# Replacements in a minibinder against a Sporichthya Dabb family protein

The target is a Dabb family protein from Sporichthya: MSGFRHVVMFRWQPEATAEQREAAISALGRLKEEVADLGRLSVGLDAGLAEGNADVVVVGDFPNSEAYLAYQSDPRHTKVVTEYLRPIIAERVALQYEL

The starting minibinder is: SEEQRERDRAELAMLEFQEEQIVQQKRALRKQLKQAEKEGGEGGEARAAALKAQIAQLAAIQLKLNVKIVPLSVRLGIPLV

Predicted starting complex, target first:
């Protein structure tokens, strides 16, 4: 299906509560369903096996870079970022590549 | 356009500076909130409630900043989630 992959990993702010983290993960789960027409999202939680790891990974598979860019600007995506993620994430690293 | 990108970068920098100030204030208040919750009793509970209200107010301001920051990030090609 996809010829283009987006990967982002992030850590929670130290002050993020369990409730906030759970709400963010639920919002990402709903986002996965809502944007299935644009691409396929996968959300993973760190297994807790090593110190210094990121807390969450989001992987998005898209047909091409244009579909990825459409996802980036999609209001369903930006609403989740604005309301649920930016207030409680600390470090974030991301990349995109062709498959 | 390049002129628009420069304006966007300047605005983003301003908004992110403002957001950082909010983050620092929230951290200070959350520290006080933990102390109030440890203290307990009627006094501790009253202080905790006031601190929670202040934190909620700052969170609302941060949300207003994020409403502006996120579209700028998209226009500038800065990855989100």
């Amino acid at each position: 299906m996809s010829g283009f992959r987006h990967v982002v990993m992030f850590r929670w702010q130290p002050e993020a509560t369990a409730e906030q983290r759970e709400a963010a993960i639920s919002a990402l789960g709903r986002l996965k369903e809502e944007v299935a027409d644009l691409g396929r999202l996968s959300v993973g939680l760190d297994a807790g096996l090593a110190e210094g790891n990121a807390d969450v990974v989001v992987v998005g598979d898209f047909p091409n870079s244009e579909a990825y860019l459409a996802y980036q600007s999609d209001p369903r995506h930006t609403k989740v970022v604005t309301e649920y993620l930016r207030p409680i994430i600390a470090e974030r690293v991301a990349l995109q590549y062709e498959l | 356009s390049e002129e628009q990108r420069e304006r966007d970068r300047a605005e983003l920098a301003m908004l992110e500076f403002q957001e950082e100030q909010i983050v620092q204030q929230k951290r200070a208040l959350r520290k006080q909130l933990k102390q109030a919750e440890k203290e307990g009793g009627e006094g501790g509970e009253a202080r905790a409630a006031a601190l929670k209200a202040q934190i909620a107010q700052l969170a609302a301001i941060q949300l207003k900043l994020n409403v502006k920051i996120v579209p700028l990030s998209v226009r500038l090609g800065i990855p989100l989630v």

All structures and binding outcomes here are computed predictions, not laboratory measurements.

1. What is the likely effect of changing binder glutamine 62 to arginine, where helix 2 grazes target Arg86 and Pro87? Likely a loss in predicted binding. Arg62 rests against target Pro87 and hydrogen-bonds to its backbone, but brings a positive charge near Arg86, and repulsion may outweigh the gain. Binder Arg27 also loses contacts with target Gln13 and Glu15.

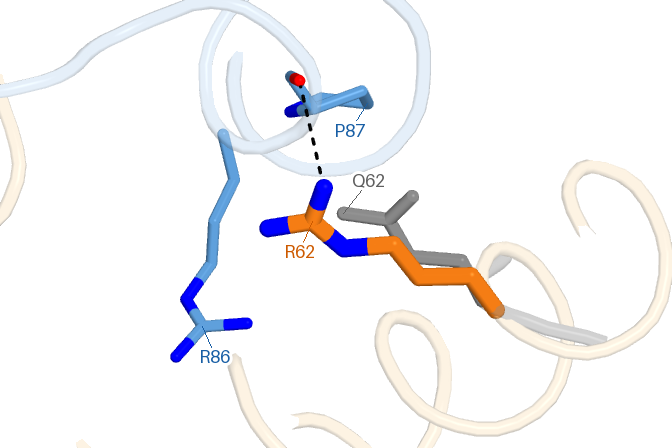
Glutamine 62 to arginine beside target Arg86 and Pro87, with the old side chain gray, the new one orange and target residues blue. In every panel, a dashed line is a polar contact in that particular model; the text goes by what most predictions agree on, which may be fewer bonds.

2. Binder loop residue Pro79 touches target Ala94 and makes a backbone hydrogen bond to Arg92, while binder Leu80 meets target His77 and Val81. Say we change proline 79 to glutamine and leucine 80 to histidine: gain, loss or no real change? A predicted loss. Both new residues only skim the target, suggesting that this more polar pair seats the loop poorly, though neither can be blamed alone.

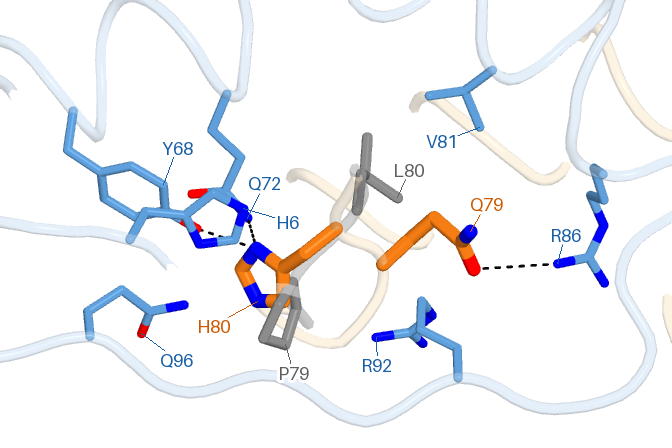
Proline 79 to glutamine and leucine 80 to histidine, with target His6, Gln72, Val81 and Arg92.

3. The binder's terminal Val81 nestles against target Val8, Val58, Val81 and Leu85, with backbone hydrogen bonds to Tyr71 and His77. How would you characterise valine 81 to glutamate? Predicted binding is essentially unchanged, and valine stays. Glu81 gives up target Val8, Val58 and Tyr71 but reaches Ile89 and forms a salt bridge with Arg92, apparently an even trade.

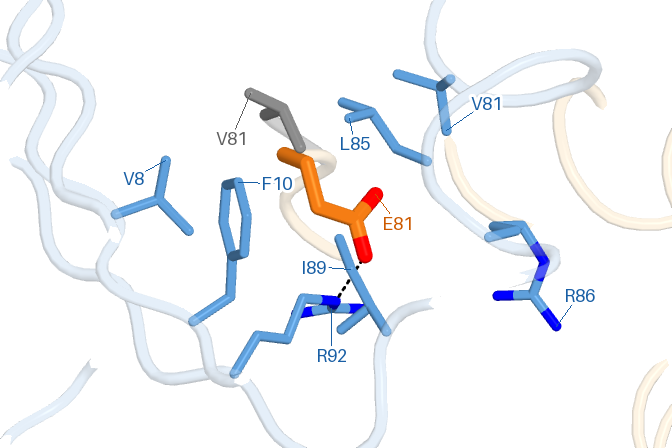
Valine 81 to glutamate, with target Val8, Leu85, Ile89 and Arg92.

4. Binder Arg30, in helix 1, lies against target Glu15. What consequence does arginine 30 to glutamine have? None of note is predicted, and arginine stays. Gln30 touches the same glutamate, so a positive charge seems unnecessary here.

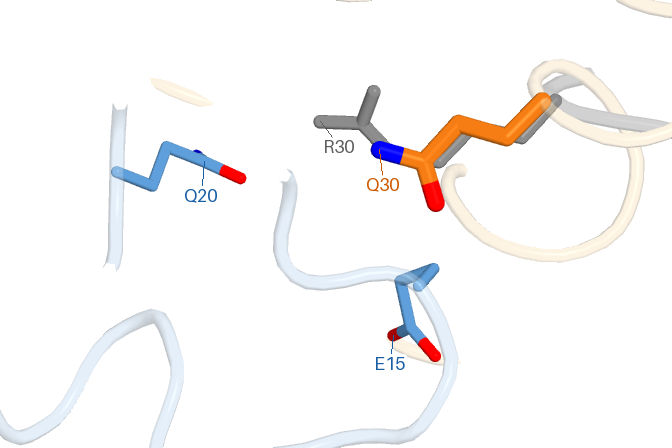
Arginine 30 to glutamine, with target Glu15 and Gln20.

5. Binder Glu19, in helix 1, forms a salt bridge with target Arg86, and binder Val67, in helix 2, brushes target Thr82. Should glutamate 19 to leucine with valine 67 to glutamate be avoided? Yes, predicted binding drops. The mutant cannot be placed reliably on the target, so its contacts are unknown. Leucine cannot keep the salt bridge, but either replacement could be responsible.

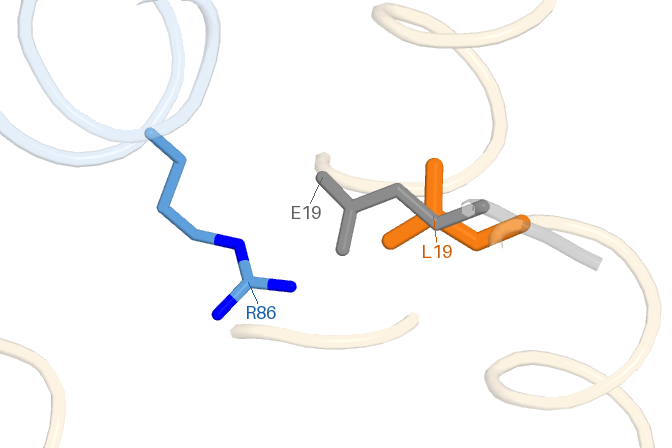
Glutamate 19 to leucine, with target Arg86.

6. Binder Val81 sits among target Val8, Val58, Val81 and Leu85. Is the valine 81 to isoleucine mutant stronger or weaker than the working design? Neither: it is modelled about on par and is not kept. Isoleucine preserves both backbone hydrogen bonds and the packing, except against target Val58, so its extra carbon appears to add little.

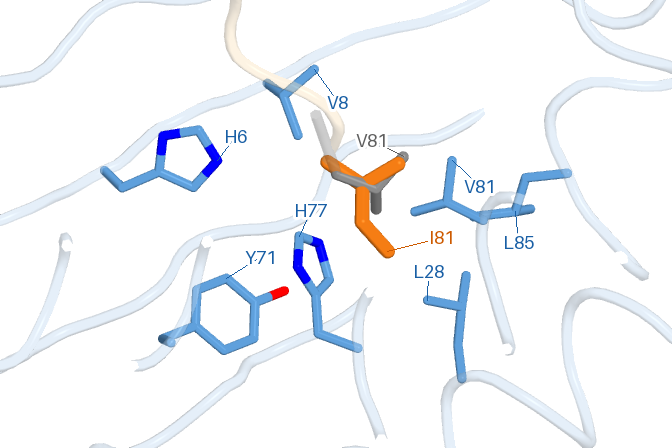
Valine 81 to isoleucine, with target Val8, Tyr71, His77, Val81 and Leu85.

7. Binder Gln62 skirts target Arg86 and Pro87, and binder Val81 occupies the hydrophobic pocket by target Val8. What is the likely effect of glutamine 62 to isoleucine with valine 81 to tryptophan? A loss in binding is predicted. Ile62 makes no lasting contact. Trp81 reaches target Phe10, Arg86, Ile89 and Arg92 but leaves Val8, Val58 and Tyr71. The ring may be too bulky for valine's place, although its effect is not isolated.

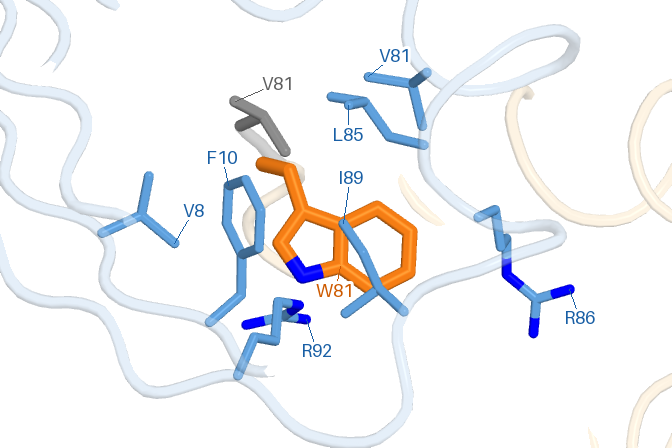
Valine 81 to tryptophan, with target Val8, Phe10, Arg86, Ile89 and Arg92.

8. Binder Ser73, in helix 2, has no stable contact with the target. Say we change serine 73 to glutamate: gain, loss or no real change? A predicted gain, and this mutant becomes the working design. Glu73 forms salt bridges with target Arg86 and Arg92, and binder Glu16 also pairs with Arg86. The longer, acidic side chain probably exploits positive charges that serine could not reach.

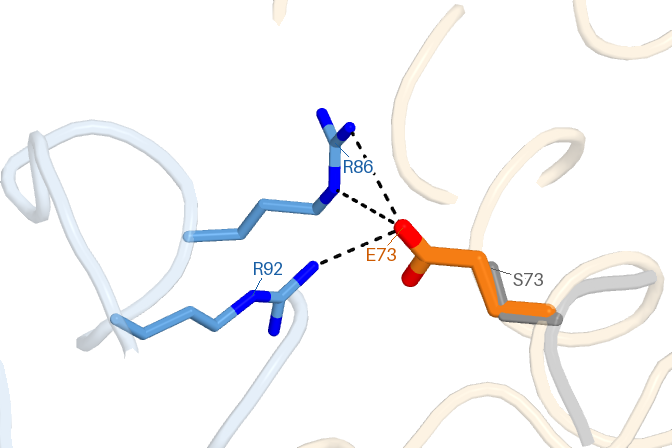
Serine 73 to glutamate, with target Arg86 and Arg92.

9. Binder Ile78, in the loop, makes glancing contact with target Gln72. How would you characterise isoleucine 78 to methionine? Predicted binding is impaired. Met78 finds no steady partner, and binder Arg27 loses its packing against target Glu15. These contacts explain little, though branched isoleucine may help shape the loop.

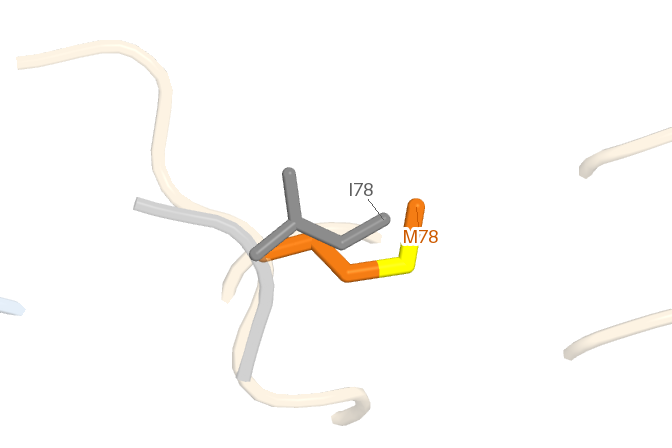
Isoleucine 78 to methionine, with no target residue near enough to draw.

10. Binder Glu16, in helix 1, pairs with target Arg86, while binder Val81 contacts target Val8, Val58 and Leu85. What consequence does glutamate 16 to glutamine with valine 81 to glutamate have? Computed binding becomes stronger, and both replacements join the working design. Gln16 holds no contact, but Glu81 forms salt bridges with target Arg86 and Arg92 and lies against target Phe10, Val81, Leu85 and Ile89. Binder Glu19 and Ile69 lose their hold on Arg86. Since Glu81 was neutral in mutant 3, any benefit from it may depend on binder Glu73 or on the removal of a competing charge at position 16.

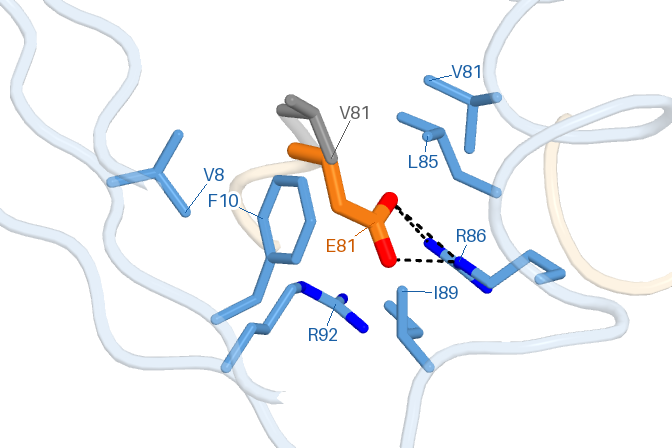
Valine 81 to glutamate, with target Phe10, Leu85, Arg86, Ile89 and Arg92.

11. In the binder's helix 2, Leu63 leans on target Thr82 and Glu83, and Ile69 just reaches target Arg86. Should leucine 63 to isoleucine with isoleucine 69 to phenylalanine be avoided? Yes, binding is expected to drop. Ile63 loses target Thr82, and Phe69 still only grazes Arg86. Leucine's shape may fit better, but the replacements are not separated, and new contacts from binder Gln62 and Asn66 cloud the explanation.

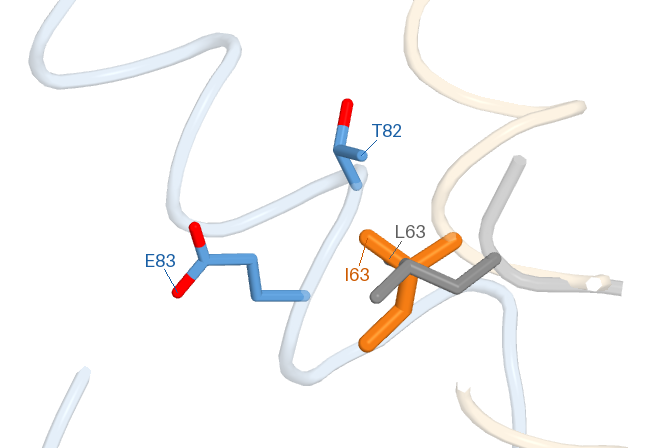
Leucine 63 to isoleucine, with target Thr82 and Glu83.

12. Binder Glu81 engages target Arg86, Arg92 and the adjoining hydrophobic residues. Is the glutamate 81 to alanine mutant stronger or weaker than the working design? Weaker, by prediction. Ala81 makes backbone hydrogen bonds to target His6, Tyr71 and His77 but loses the packing and salt bridges. Those side-chain contacts apparently matter more than the ones regained by binder Glu19, Asn66 and Ile69.

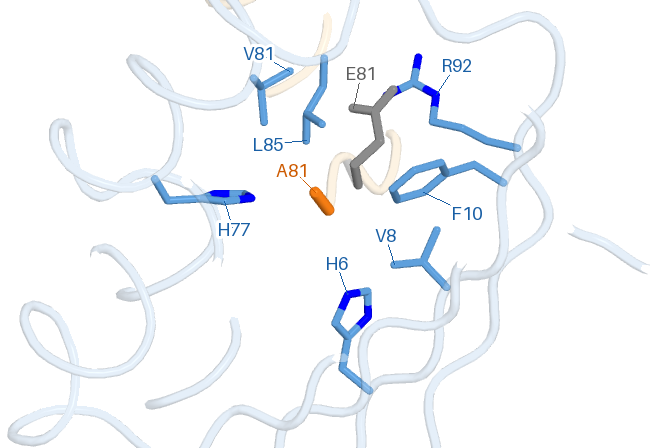
Glutamate 81 to alanine, with target His6, Phe10, His77, Leu85 and Arg92.

13. Binder Pro79 contacts target Arg92 and Ala94, and binder Glu81 bridges target Arg86 and Arg92. Say we change proline 79 to asparagine and glutamate 81 to aspartate: gain, loss or no real change? A computed loss. Asn79 keeps proline's contacts and adds a hydrogen bond to target Gln96. Asp81 still pairs with target Arg92 but loses target Phe10, His77, Val81 and Arg86. Aspartate may be too short, though losing proline's rigidity could also contribute.

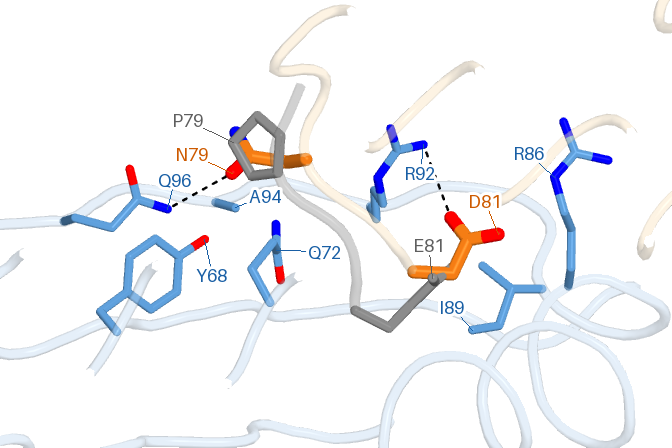
Proline 79 to asparagine and glutamate 81 to aspartate, with target Arg86, Arg92, Ala94 and Gln96.

14. Binder Glu73 and Glu81 each pair with target Arg86 and Arg92. How would you characterise glutamate 73 to threonine with glutamate 81 to tryptophan? Predicted binding is severely impaired. No dependable bound arrangement emerges, so new contacts cannot be assigned. Removing both acids plausibly strips away the main attraction to these arginines, and tryptophan's bulk may add to the cost.

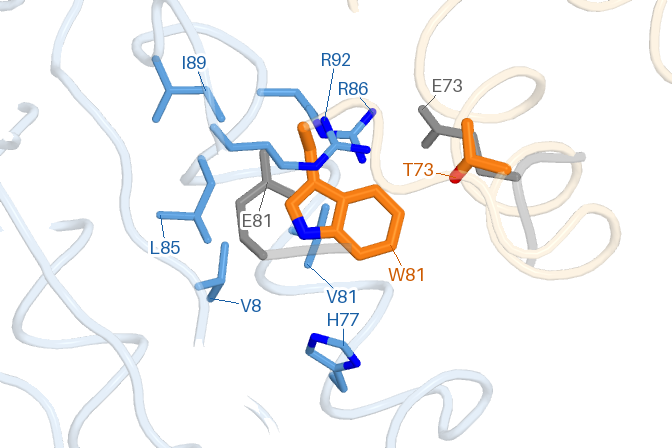
Glutamate 73 to threonine and glutamate 81 to tryptophan, overlaid on the working design's pose, with target Leu85, Arg86 and Arg92.

15. Binder Lys26, in helix 1, lightly touches target Pro87. What consequence does lysine 26 to tyrosine have? Modelled binding is about the same, and lysine stays. Tyr26 hydrogen-bonds to target Gln20, and binder Gln62 to the backbone of target Arg86. Such bonds may do little more than replace bonds to water.

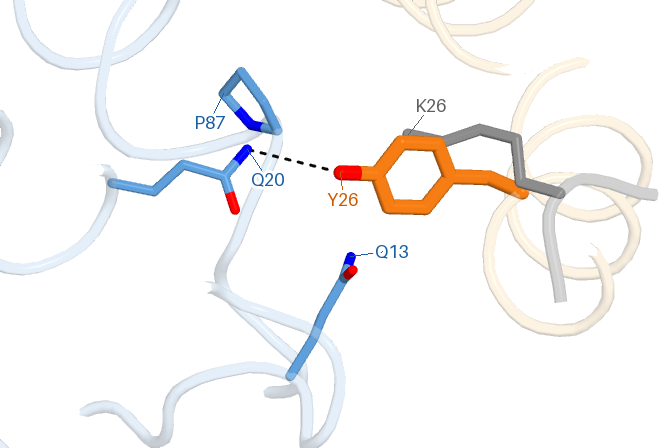
Lysine 26 to tyrosine, with target Gln13, Gln20 and Pro87.

16. Binder Asn66, in helix 2, rests against target Arg86. Should asparagine 66 to leucine be avoided? No, it boosts predicted binding and enters the working design. Leu66 covers target Pro87 as well as Arg86, and binder Val74 regains contact with target Gln72. A nonpolar side chain probably suits the proline ring and the arginine's hydrocarbon stem.

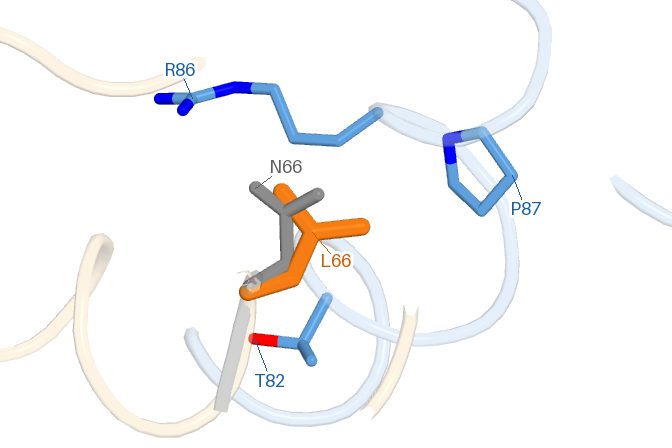
Asparagine 66 to leucine, with target Thr82, Arg86 and Pro87.

17. Binder Val74, in helix 2, sits against target Gln72 and Ser73. Is the valine 74 to alanine mutant stronger or weaker than the working design? Neither, according to the prediction, so valine stays. Ala74 keeps only target Ser73, while binder Val70 picks up target Val81 and Thr82, which may compensate.

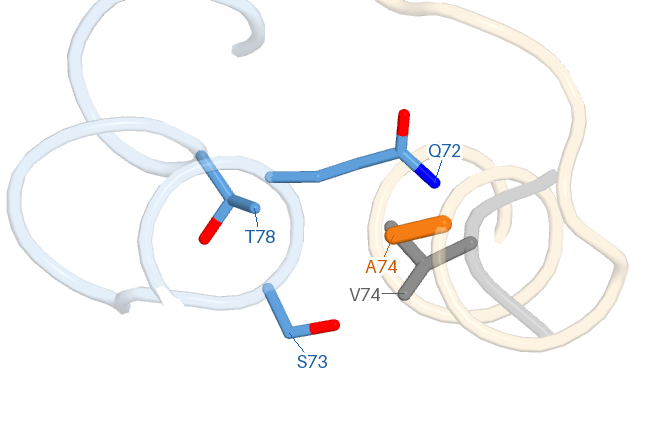
Valine 74 to alanine, with target Gln72, Ser73 and Thr78.

The best design overall is mutant 16, which is predicted to bind far better than the start. It carries glutamate 16 to glutamine, asparagine 66 to leucine, serine 73 to glutamate and valine 81 to glutamate.

Its sequence is: SEEQRERDRAELAMLQFQEEQIVQQKRALRKQLKQAEKEGGEGGEARAAALKAQIAQLAAIQLKLLVKIVPLEVRLGIPLE

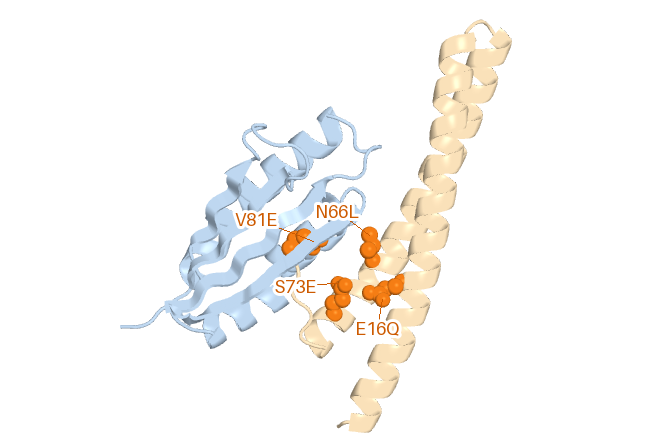
The final complex, with the target pale blue, the binder pale orange and side chains that differ from the start as orange spheres.

Against this target, the predictions favor glutamates at binder positions 73 and 81, each reaching both target Arg86 and Arg92, and a leucine at 66 against target Arg86 and Pro87. Nonpolar support comes from binder Leu63, Pro79 and Leu80, which seem worth keeping, although they were changed only in double mutants. Binder Ile78 is preferred to methionine despite scant contact, while positions 26, 30 and 74 tolerate the replacements tried.

The predictions argue against a positive charge at binder position 62, beside target Arg86, and against trimming binder Glu81 to alanine. The combinations carrying aspartate or tryptophan at 81 also fare worse, most of all the one that removes both glutamates facing the target's arginine pair.